# A nanobody against ribosomal protein L18

The nanobody covered a mostly helical surface of 50S ribosomal protein L18 from flowering plants (Mesangiospermae), where aromatic side chains lay among lysines and glutamates.

Target sequence: MATGTSHLLRLLLSCRKITAQVTTSTTNTIIAMASSSEQEFAKLCKAKLNRVPRRRNLWDSKIAYRVGEKLGDRLNEVGVCKVEIDVEEEVNRPVHYRKMVKPLFESVEFKGITVIGAEKLDF

Starting nanobody: QLQLVESGGGLVQAGGSLRLSCTASGSIEPVGWFRQGPGKEREFVASIDSKTGSTYYVDSVKGRFTISRDNAKNTLYLQMNSLKSEDTAVYYCAAVWESPSYYSVHWGKGTRVTVSS

The two are predicted to dock like this:
């Protein structure tokens, strides 16, 4: 049962994958997560690997959107309806990543989850 | 071209009802509603998953608002009942645009809802 405890949504990004984690602020326990490395995304990532000639990302904004949908579903399963992001961390990311991850936050919102701070990411 | 047209806003007494509509053209699919109250940031209100029919609501509107879609008309509706003064806001329709390698969210211009006490 989710209570008034603050929940933090953080993104871990690399060229190979995007991972979204939600932790409690009081115990730093991961209560929900989703990653492009999960089996359901493996086919899409394999297709990009065959077509990516250099060290480019194996995920894109569509995969980011799908990861956000999965995270939102998992947050609903555990009864969490509100998460917070570190806006400063997100706006300091390279422009390429900022544009690619925005759909992740939006898809989480479309699952009925309030993402505190997401409204400030229109850069 | 992408067009997203909201309608149905207006002035209503507390306890009253309004139905918002959002019609999209082109390759975009309307999926949800957000709102921005006076002096506040934009917040999520409701959404519907077109494949599963699952609906999602912010807690403050659960039991009062109902989202629905007419796929034939590419139109999204928000039935707002038992309106309260805190529901006063500009309501924005959100739609997704998808290409083979890209996914973005598009916003309408909004329709104003004013709930008088």
């Amino acid at each position: 049962m989710a209570t008034g405890t603050s929940h933090l949504l953080r993104l871990l990004l690399s060229c190979r994958k995007i991972t979204a984690q939600v932790t409690t602020s009081t115990t730093n326990t991961i209560i929900a997560m989703a990653s492009s490395s999960e089996q359901e995304f493996a086919k899409l990532c394999k297709a990009k690997l065959n077509r990516v000639p250099r060290r480019r990302n194996l995920w894109d904004s569509k995969i980011a959107y799908r990861v956000g949908e999965k995270l939102g579903d998992r947050l609903n399963e555990v009864g969490v309806c509100k998460v917070e992001i570190d806006v400063e961390e997100e706006v300091n990311r390279p422009v390429h990543y900022r544009k690619m991850v925005k759909p992740l936050f939006e898809s989480v919102e479309f699952k009925g989850i309030t993402v505190i701070g997401a409204e400030k990411l229109d850069f | 071209q992408l067009q997203l047209v909201e309608s149905g806003g207006g002035l209503v007494q507390a306890g009253g009802s309004l139905r918002l509509s959002c019609t999209a053209s082109g390759s975009i699919e309307p999926v949800g509603w957000f709102r921005q109250g006076p002096g506040k940031e934009r917040e999520f209100v409701a959404s519907i998953d077109s494949k599963t029919g699952s609906t999602y609501y912010v807690d403050s509107v659960k039991g009062r608002f109902t989202i629905s879609r007419d796929n034939a008309k590419n139109t999204l509706y928000l039935q707002m009942n038992s309106l309260k003064s805190e529901d006063t806001a500009v309501y924005y329709c959100a739609a997704v645009w998808e290409s083979p390698s890209y996914y973005s969210v598009h916003w309408g211009k909004g329709t104003r809802v004013t709930v008088s006490s």

All structures, and all verdicts on whether a change helped binding, were computed rather than measured. Each round began from the running best, initially the starting nanobody. Residues were numbered sequentially along each chain, without an antibody numbering scheme.

## Beside target Phe110 and Lys111

In round 1, changing binder Tyr56 to Asp made the predicted interface far weaker. The tyrosine had lain against target Lys111 and hydrogen-bonded to it, whereas the variant could not be placed reliably on the target. Aspartate can pair with lysine, but its short side chain probably could not replace the ring's reach and surface.

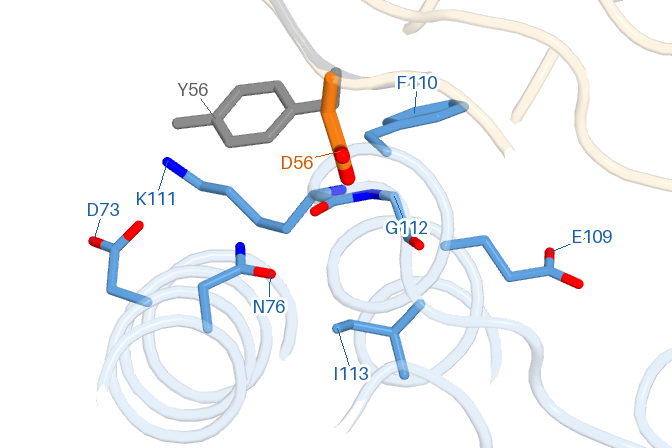
Binder Tyr56 to Asp, laid onto the earlier pose near target Phe110 and Lys111, with the old side chain gray, the new one orange and target residues blue. These views use one predicted model apiece and draw its polar contacts as dashes; some don't hold up in repeat predictions, and the text doesn't count them.

In round 2, the binder carrying Ser47 to Val was computed to bind far less favorably than the running best. Serine had touched target Phe110 and hydrogen-bonded to its backbone. Valine has no hydroxyl for that bond and adds a branch, either of which might explain why no convincing complex emerged.

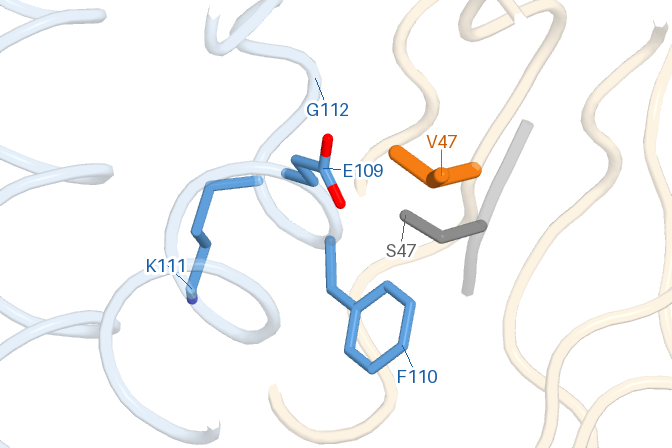
Binder Ser47 to Val, near target Glu109, Phe110, Lys111 and Gly112.

## The CDR3 loop against the target helices

Judged against the running best, Tyr103 to Ile in round 3 conferred a large gain in predicted binding. This position, in the binder's third hypervariable loop (CDR3), kept its backbone hydrogen bond to target Ser61 and its contacts with Lys62 and Tyr65. Isoleucine also nestled against target Ser61 and Pro103, suggesting that a compact, branched hydrophobe fitted better than a long ring. The change was carried forward.

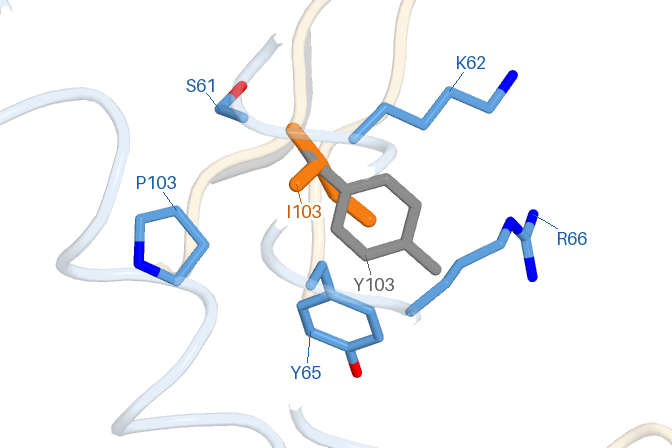
Binder Tyr103 to Ile, among target Ser61, Lys62, Tyr65 and Pro103.

Under Tyr102 to Gln and Ile103 to Asp in round 4, the modelled interface became far weaker. Binder Tyr102 had rested on target Ser61, while Gln102 only grazed Lys62. Asp103 lost the isoleucine's packing and backbone bond, merely brushing target Ser61. Gains elsewhere, binder Asp49 pairing with target Lys111 and binder Val105 touching target Tyr65, did not compensate. A charge in a hydrophobic site was plausibly costly, but neither change was tested alone.

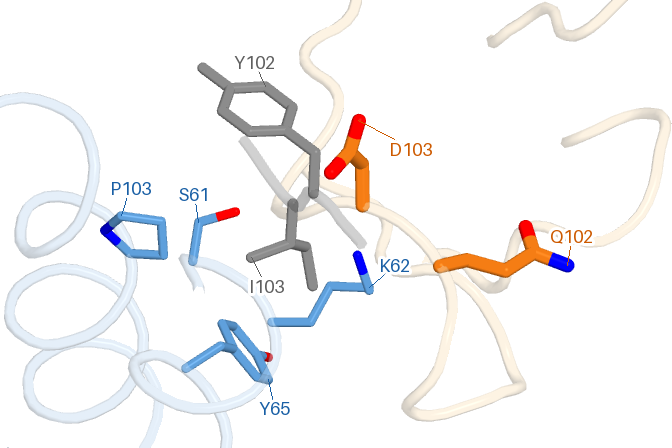
Binder Tyr102 to Gln and Ile103 to Asp, near target Ser61, Lys62, Tyr65 and Pro103.

Computationally, the binder carrying Val105 to Lys in round 5 bound less well than the running best. Like valine, lysine lay against target Glu106 and Phe110, but it formed no salt bridge, so its charge may have gone poorly compensated. Binder Asp49 gained a salt bridge to target Lys111, while binder Phe34 lost contact with target Glu109.

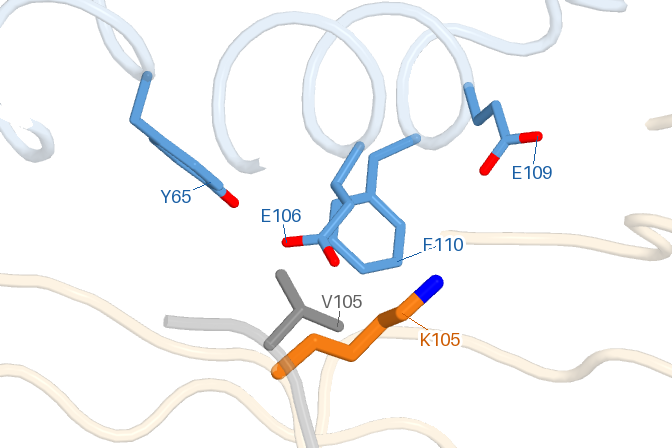
Binder Val105 to Lys, beside target Glu106, Glu109 and Phe110.

## Back at the Lys111 side

In round 6, Ser47 to Leu with Tyr56 to Leu greatly diminished predicted binding. The original binder residues had supplied a hydrogen bond to the target's Phe110 backbone and packing against Lys111, and the variant had no dependable placement. Together with rounds 1 and 2, this suggested that the patch needed particular shapes and polar groups.

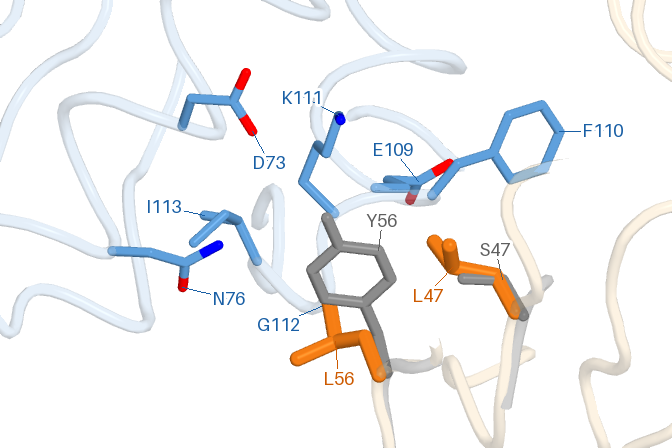
Binder Ser47 to Leu and Tyr56 to Leu, laid onto the earlier pose near target Phe110 and Lys111.

## The rim near target Asp60 and Lys62

Under Ser101 to Asp in round 7, the predicted interface became neither stronger nor weaker. The binder's serine had only skimmed target Asp60, Ser61 and Lys62. Aspartate sat near the like charge of Asp60, but water at this edge may have screened the repulsion. Ser101 stayed.

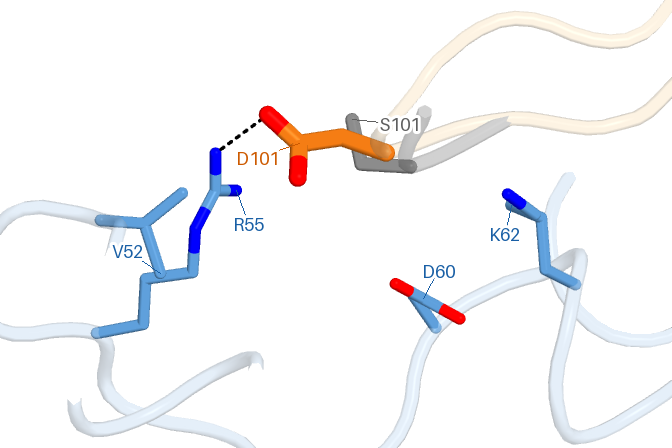
Binder Ser101 to Asp, near target Arg55, Asp60 and Lys62.

In round 8, the binder carrying Pro100 to Asp was computed to bind comparably to the running best. Both residues made only glancing contact with target Lys62, so the opposite charges produced no salt bridge. The change was not kept.

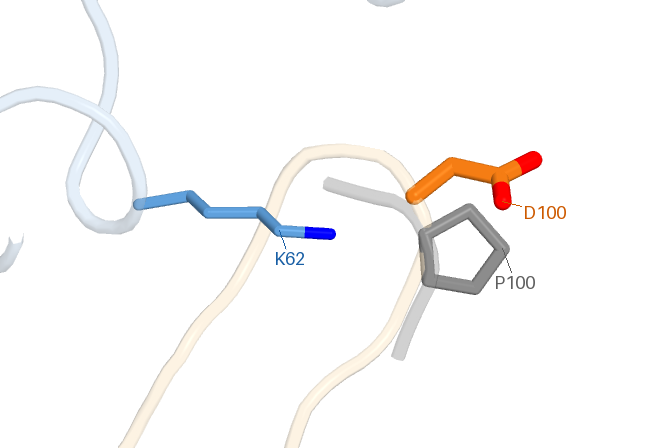
Binder Pro100 to Asp, beside target Lys62.

## Around target Tyr65, Glu109 and Phe110

Judged against the running best, Glu29 to Leu with Val105 to Arg in round 9 improved predicted binding. Binder position 29 had no lasting target contact before or after. Arg105 retained valine's packing against target Glu106 and Phe110, adding a backbone hydrogen bond to Glu106 and a salt bridge with Glu109. Binder Val96 also came to touch target Phe110.

Arginine's broad, flat charged tip may have reached a partner that lysine had missed, although a contribution from Leu29 could not be excluded. Both changes were carried forward.

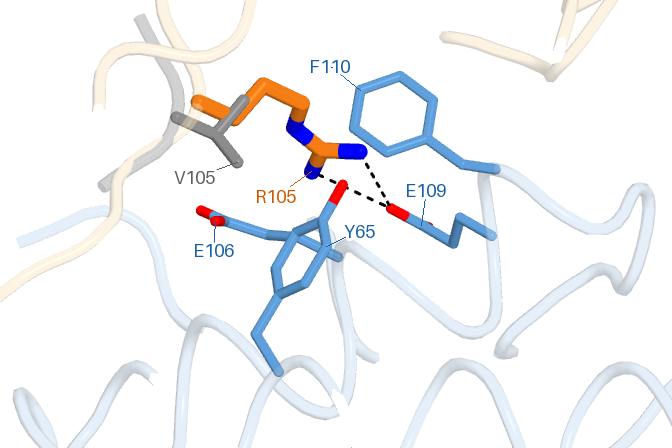
Binder Val105 to Arg, among target Tyr65, Glu106, Glu109 and Phe110.

Under Pro30 to Tyr in round 10, the modelled interface became weaker. Proline had made no consistent contact, whereas tyrosine pressed against target Tyr65, Glu69, Phe110 and Lys111, hydrogen-bonding to Glu69 and Lys111. Binder Leu29 also reached target Tyr65, and binder Arg105 paired with target Glu106. However, binder Val31 and Ala94 came off target Phe110, and binder Tyr102 left target Ser61. The new ring apparently displaced packing worth more than it added.

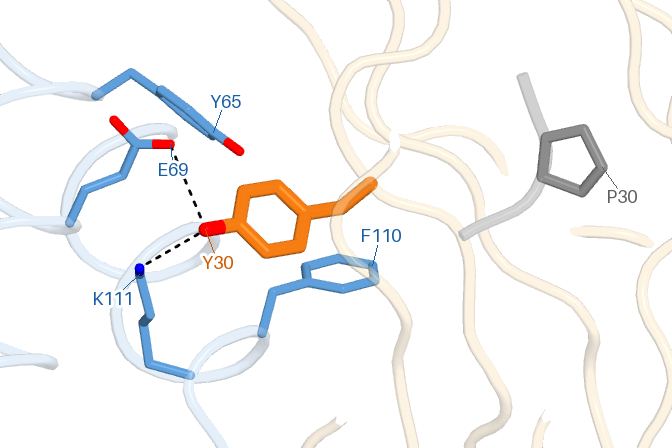
Binder Pro30 to Tyr near target Tyr65, Glu69, Phe110 and Lys111, with the old binder laid onto the new pose.

Computationally, the binder carrying Val96 to Phe in round 11 bound less favorably than the running best. Valine had sat against target Phe110, while phenylalanine lost that contact and scarcely reached Tyr65. The rigid ring was probably a poor fit for the space.

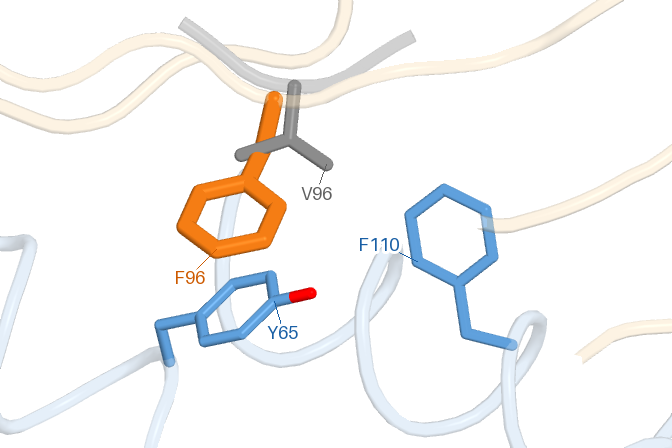
Binder Val96 to Phe, near target Tyr65 and Phe110.

In round 12, Val31 to Met conferred no appreciable change in predicted binding. Both binder side chains leaned on target Phe110, so flexible methionine seemed to do the same hydrophobic job. Val31 stayed.

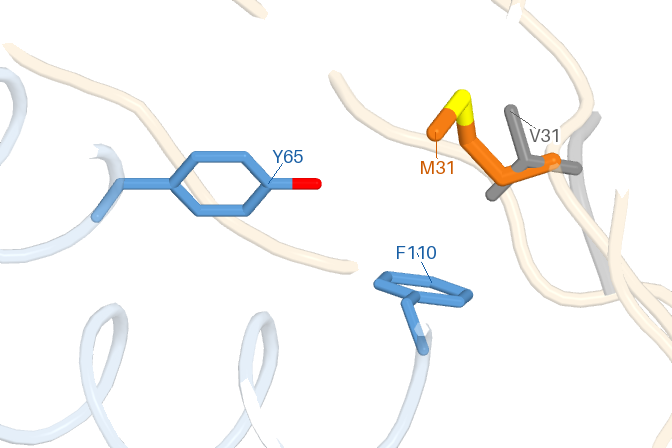
Binder Val31 to Met, near target Tyr65 and Phe110.

Under Pro30 to Tyr and Ser50 to Trp in round 13, the predicted interface weakened. Neither residue at binder position 50 engaged the target steadily. Tyr30 again hydrogen-bonded to target Glu69 and Lys111, and binder Arg105 paired with target Glu106. Yet binder Val31 and Ala94 lost target Phe110, and binder Ile103 lost its backbone bond to target Ser61, suggesting a trade like that in round 10.

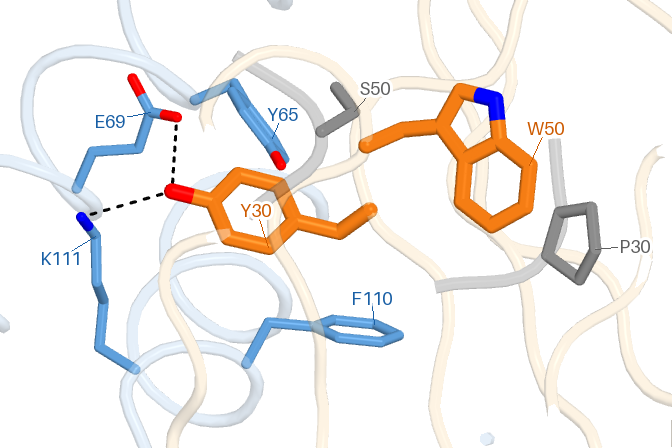
Binder Pro30 to Tyr and Ser50 to Trp, with target Tyr65, Glu69, Phe110 and Lys111 and the old binder laid onto the new pose.

In round 14, the binder carrying Pro30 to Tyr and Val96 to Leu was modelled as binding comparably to the running best. The contacts gained in round 10 returned, and binder Arg42 paired with target Asp122. Binder Val31 and Tyr102 lost their packing, and Ile103 its backbone bond.

Where valine had touched only target Phe110, Leu96 also reached Tyr65, Glu106 and Ser107. Since leucine was the only difference from round 10, it appeared to offset the tyrosine's cost, perhaps through this wider packing. Neither change was kept.

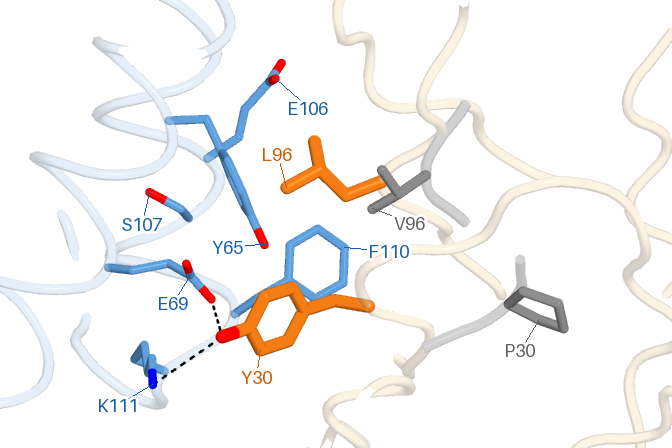
Binder Pro30 to Tyr and Val96 to Leu, among target Tyr65, Glu69, Glu106, Ser107, Phe110 and Lys111.

Judged against the running best, Arg105 to Tyr in round 15 sharply diminished predicted binding. Tyrosine lay against target Tyr65, Glu106 and Phe110, but the salt bridge to Glu109 and backbone bond to Glu106 disappeared, and binder Val96 slipped off target Phe110. With Leu29 still present, this supported the inference that arginine's polar contacts mattered beyond its bulk.

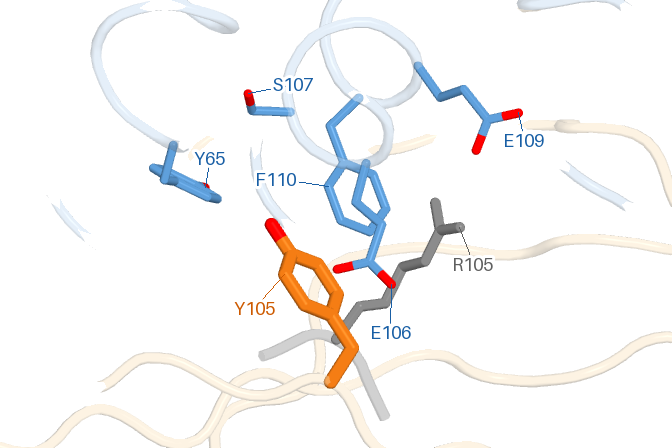
Binder Arg105 to Tyr, among target Tyr65, Glu106, Glu109 and Phe110.

Under Val96 to Leu alone in round 16, the computed interface stayed about as strong. Leucine kept contact with target Phe110 and added Tyr65, so its benefit in round 14 seemed to depend on binder Tyr30. Val96 was retained.

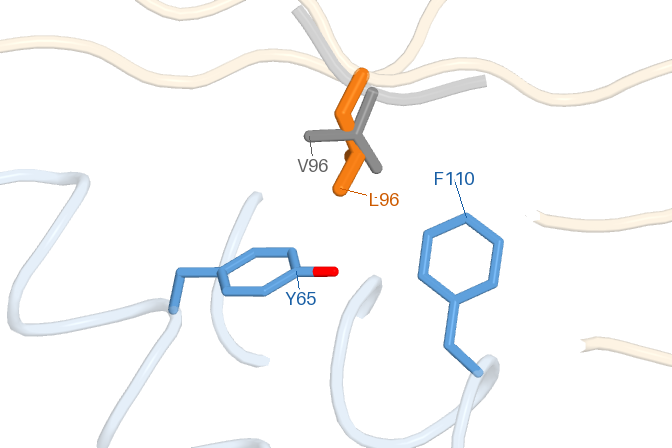
Binder Val96 to Leu, near target Tyr65 and Phe110.

## The Lys62 rim and the Phe110 patch

In round 17, the binder carrying Ser101 to Tyr was predicted to bind much like the running best. Like serine, the ring only brushed target Ser61 and Lys62, consistent with an exposed position. Binder Phe44 lost contact with target Glu109 at no evident cost, and the change was not adopted.

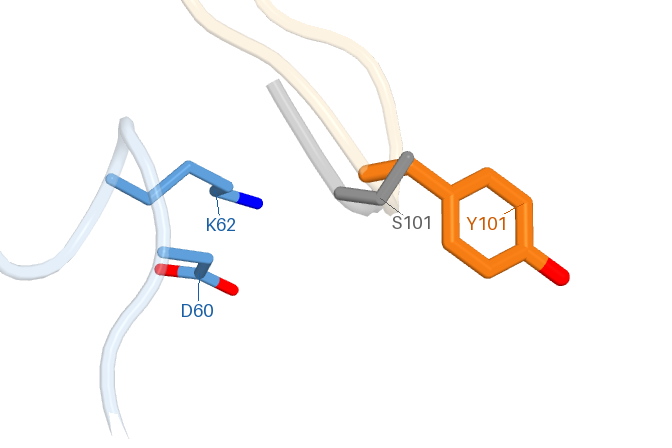
Binder Ser101 to Tyr, near target Asp60 and Lys62.

In round 18, Pro30 to Tyr with Pro100 to Gly diminished predicted binding. Binder Gly100 made a backbone hydrogen bond to target Lys62, which proline had only grazed, but binder Ser99 lost its own. Tyr30 again bonded to target Glu69 and Lys111, and binder Arg105 paired with target Glu106. Binder Val31 and Ala94 once more left target Phe110, a likely source of the loss.

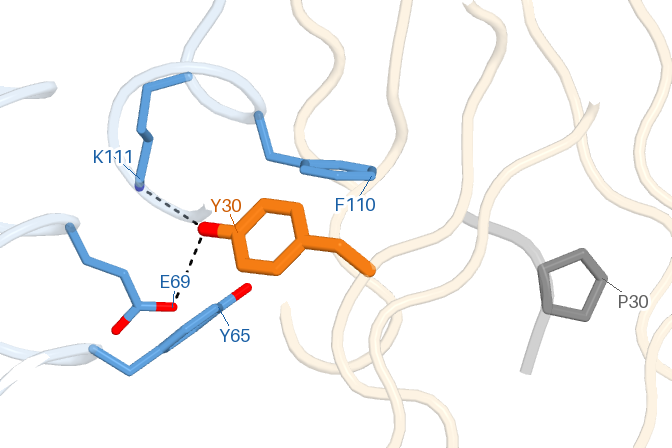
Binder Pro30 to Tyr near target Tyr65, Glu69, Phe110 and Lys111, with the old binder laid onto the new pose.

## The whole interface

The overall best design came from round 9 and combined Glu29 to Leu, Tyr103 to Ile and Val105 to Arg. It was predicted to bind far better than the start, with a confidently modelled interface.

Final nanobody: QLQLVESGGGLVQAGGSLRLSCTASGSILPVGWFRQGPGKEREFVASIDSKTGSTYYVDSVKGRFTISRDNAKNTLYLQMNSLKSEDTAVYYCAAVWESPSYISRHWGKGTRVTVSS

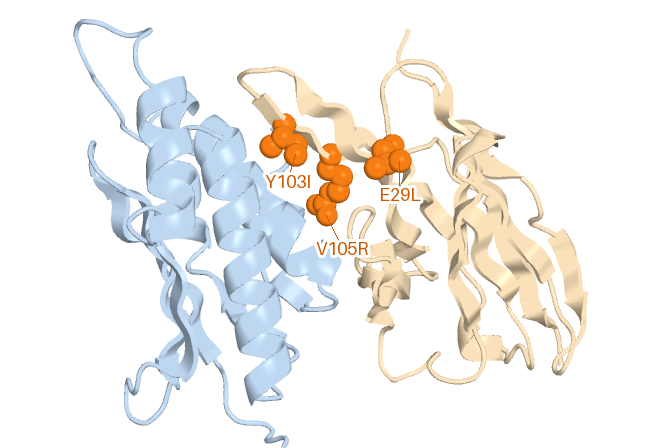
The final complex, with the target pale blue, the binder pale orange and side chains differing from the start as orange spheres.

The predictions favored a binder that surrounded target Phe110 with hydrophobic side chains: Val31, Phe34, Phe44, Ala94 and Val96, with methionine tolerated at 31 and leucine at 96. Alongside these, they favored the small hydroxyl of Ser47 at the target backbone and the ring of Tyr56 against target Lys111. In CDR3, they preferred compact, hydrophobic isoleucine at 103 and arginine at 105, paired with target Glu109. Binder positions 100 and 101 accepted substitutions without gain.

They disfavored the replacements tried at binder positions 47 and 56, the polar pair Gln102 and Asp103, phenylalanine at 96, and lysine or tyrosine at 105. They also generally disfavored tyrosine at 30, whose new contacts came at the expense of existing packing around target Phe110.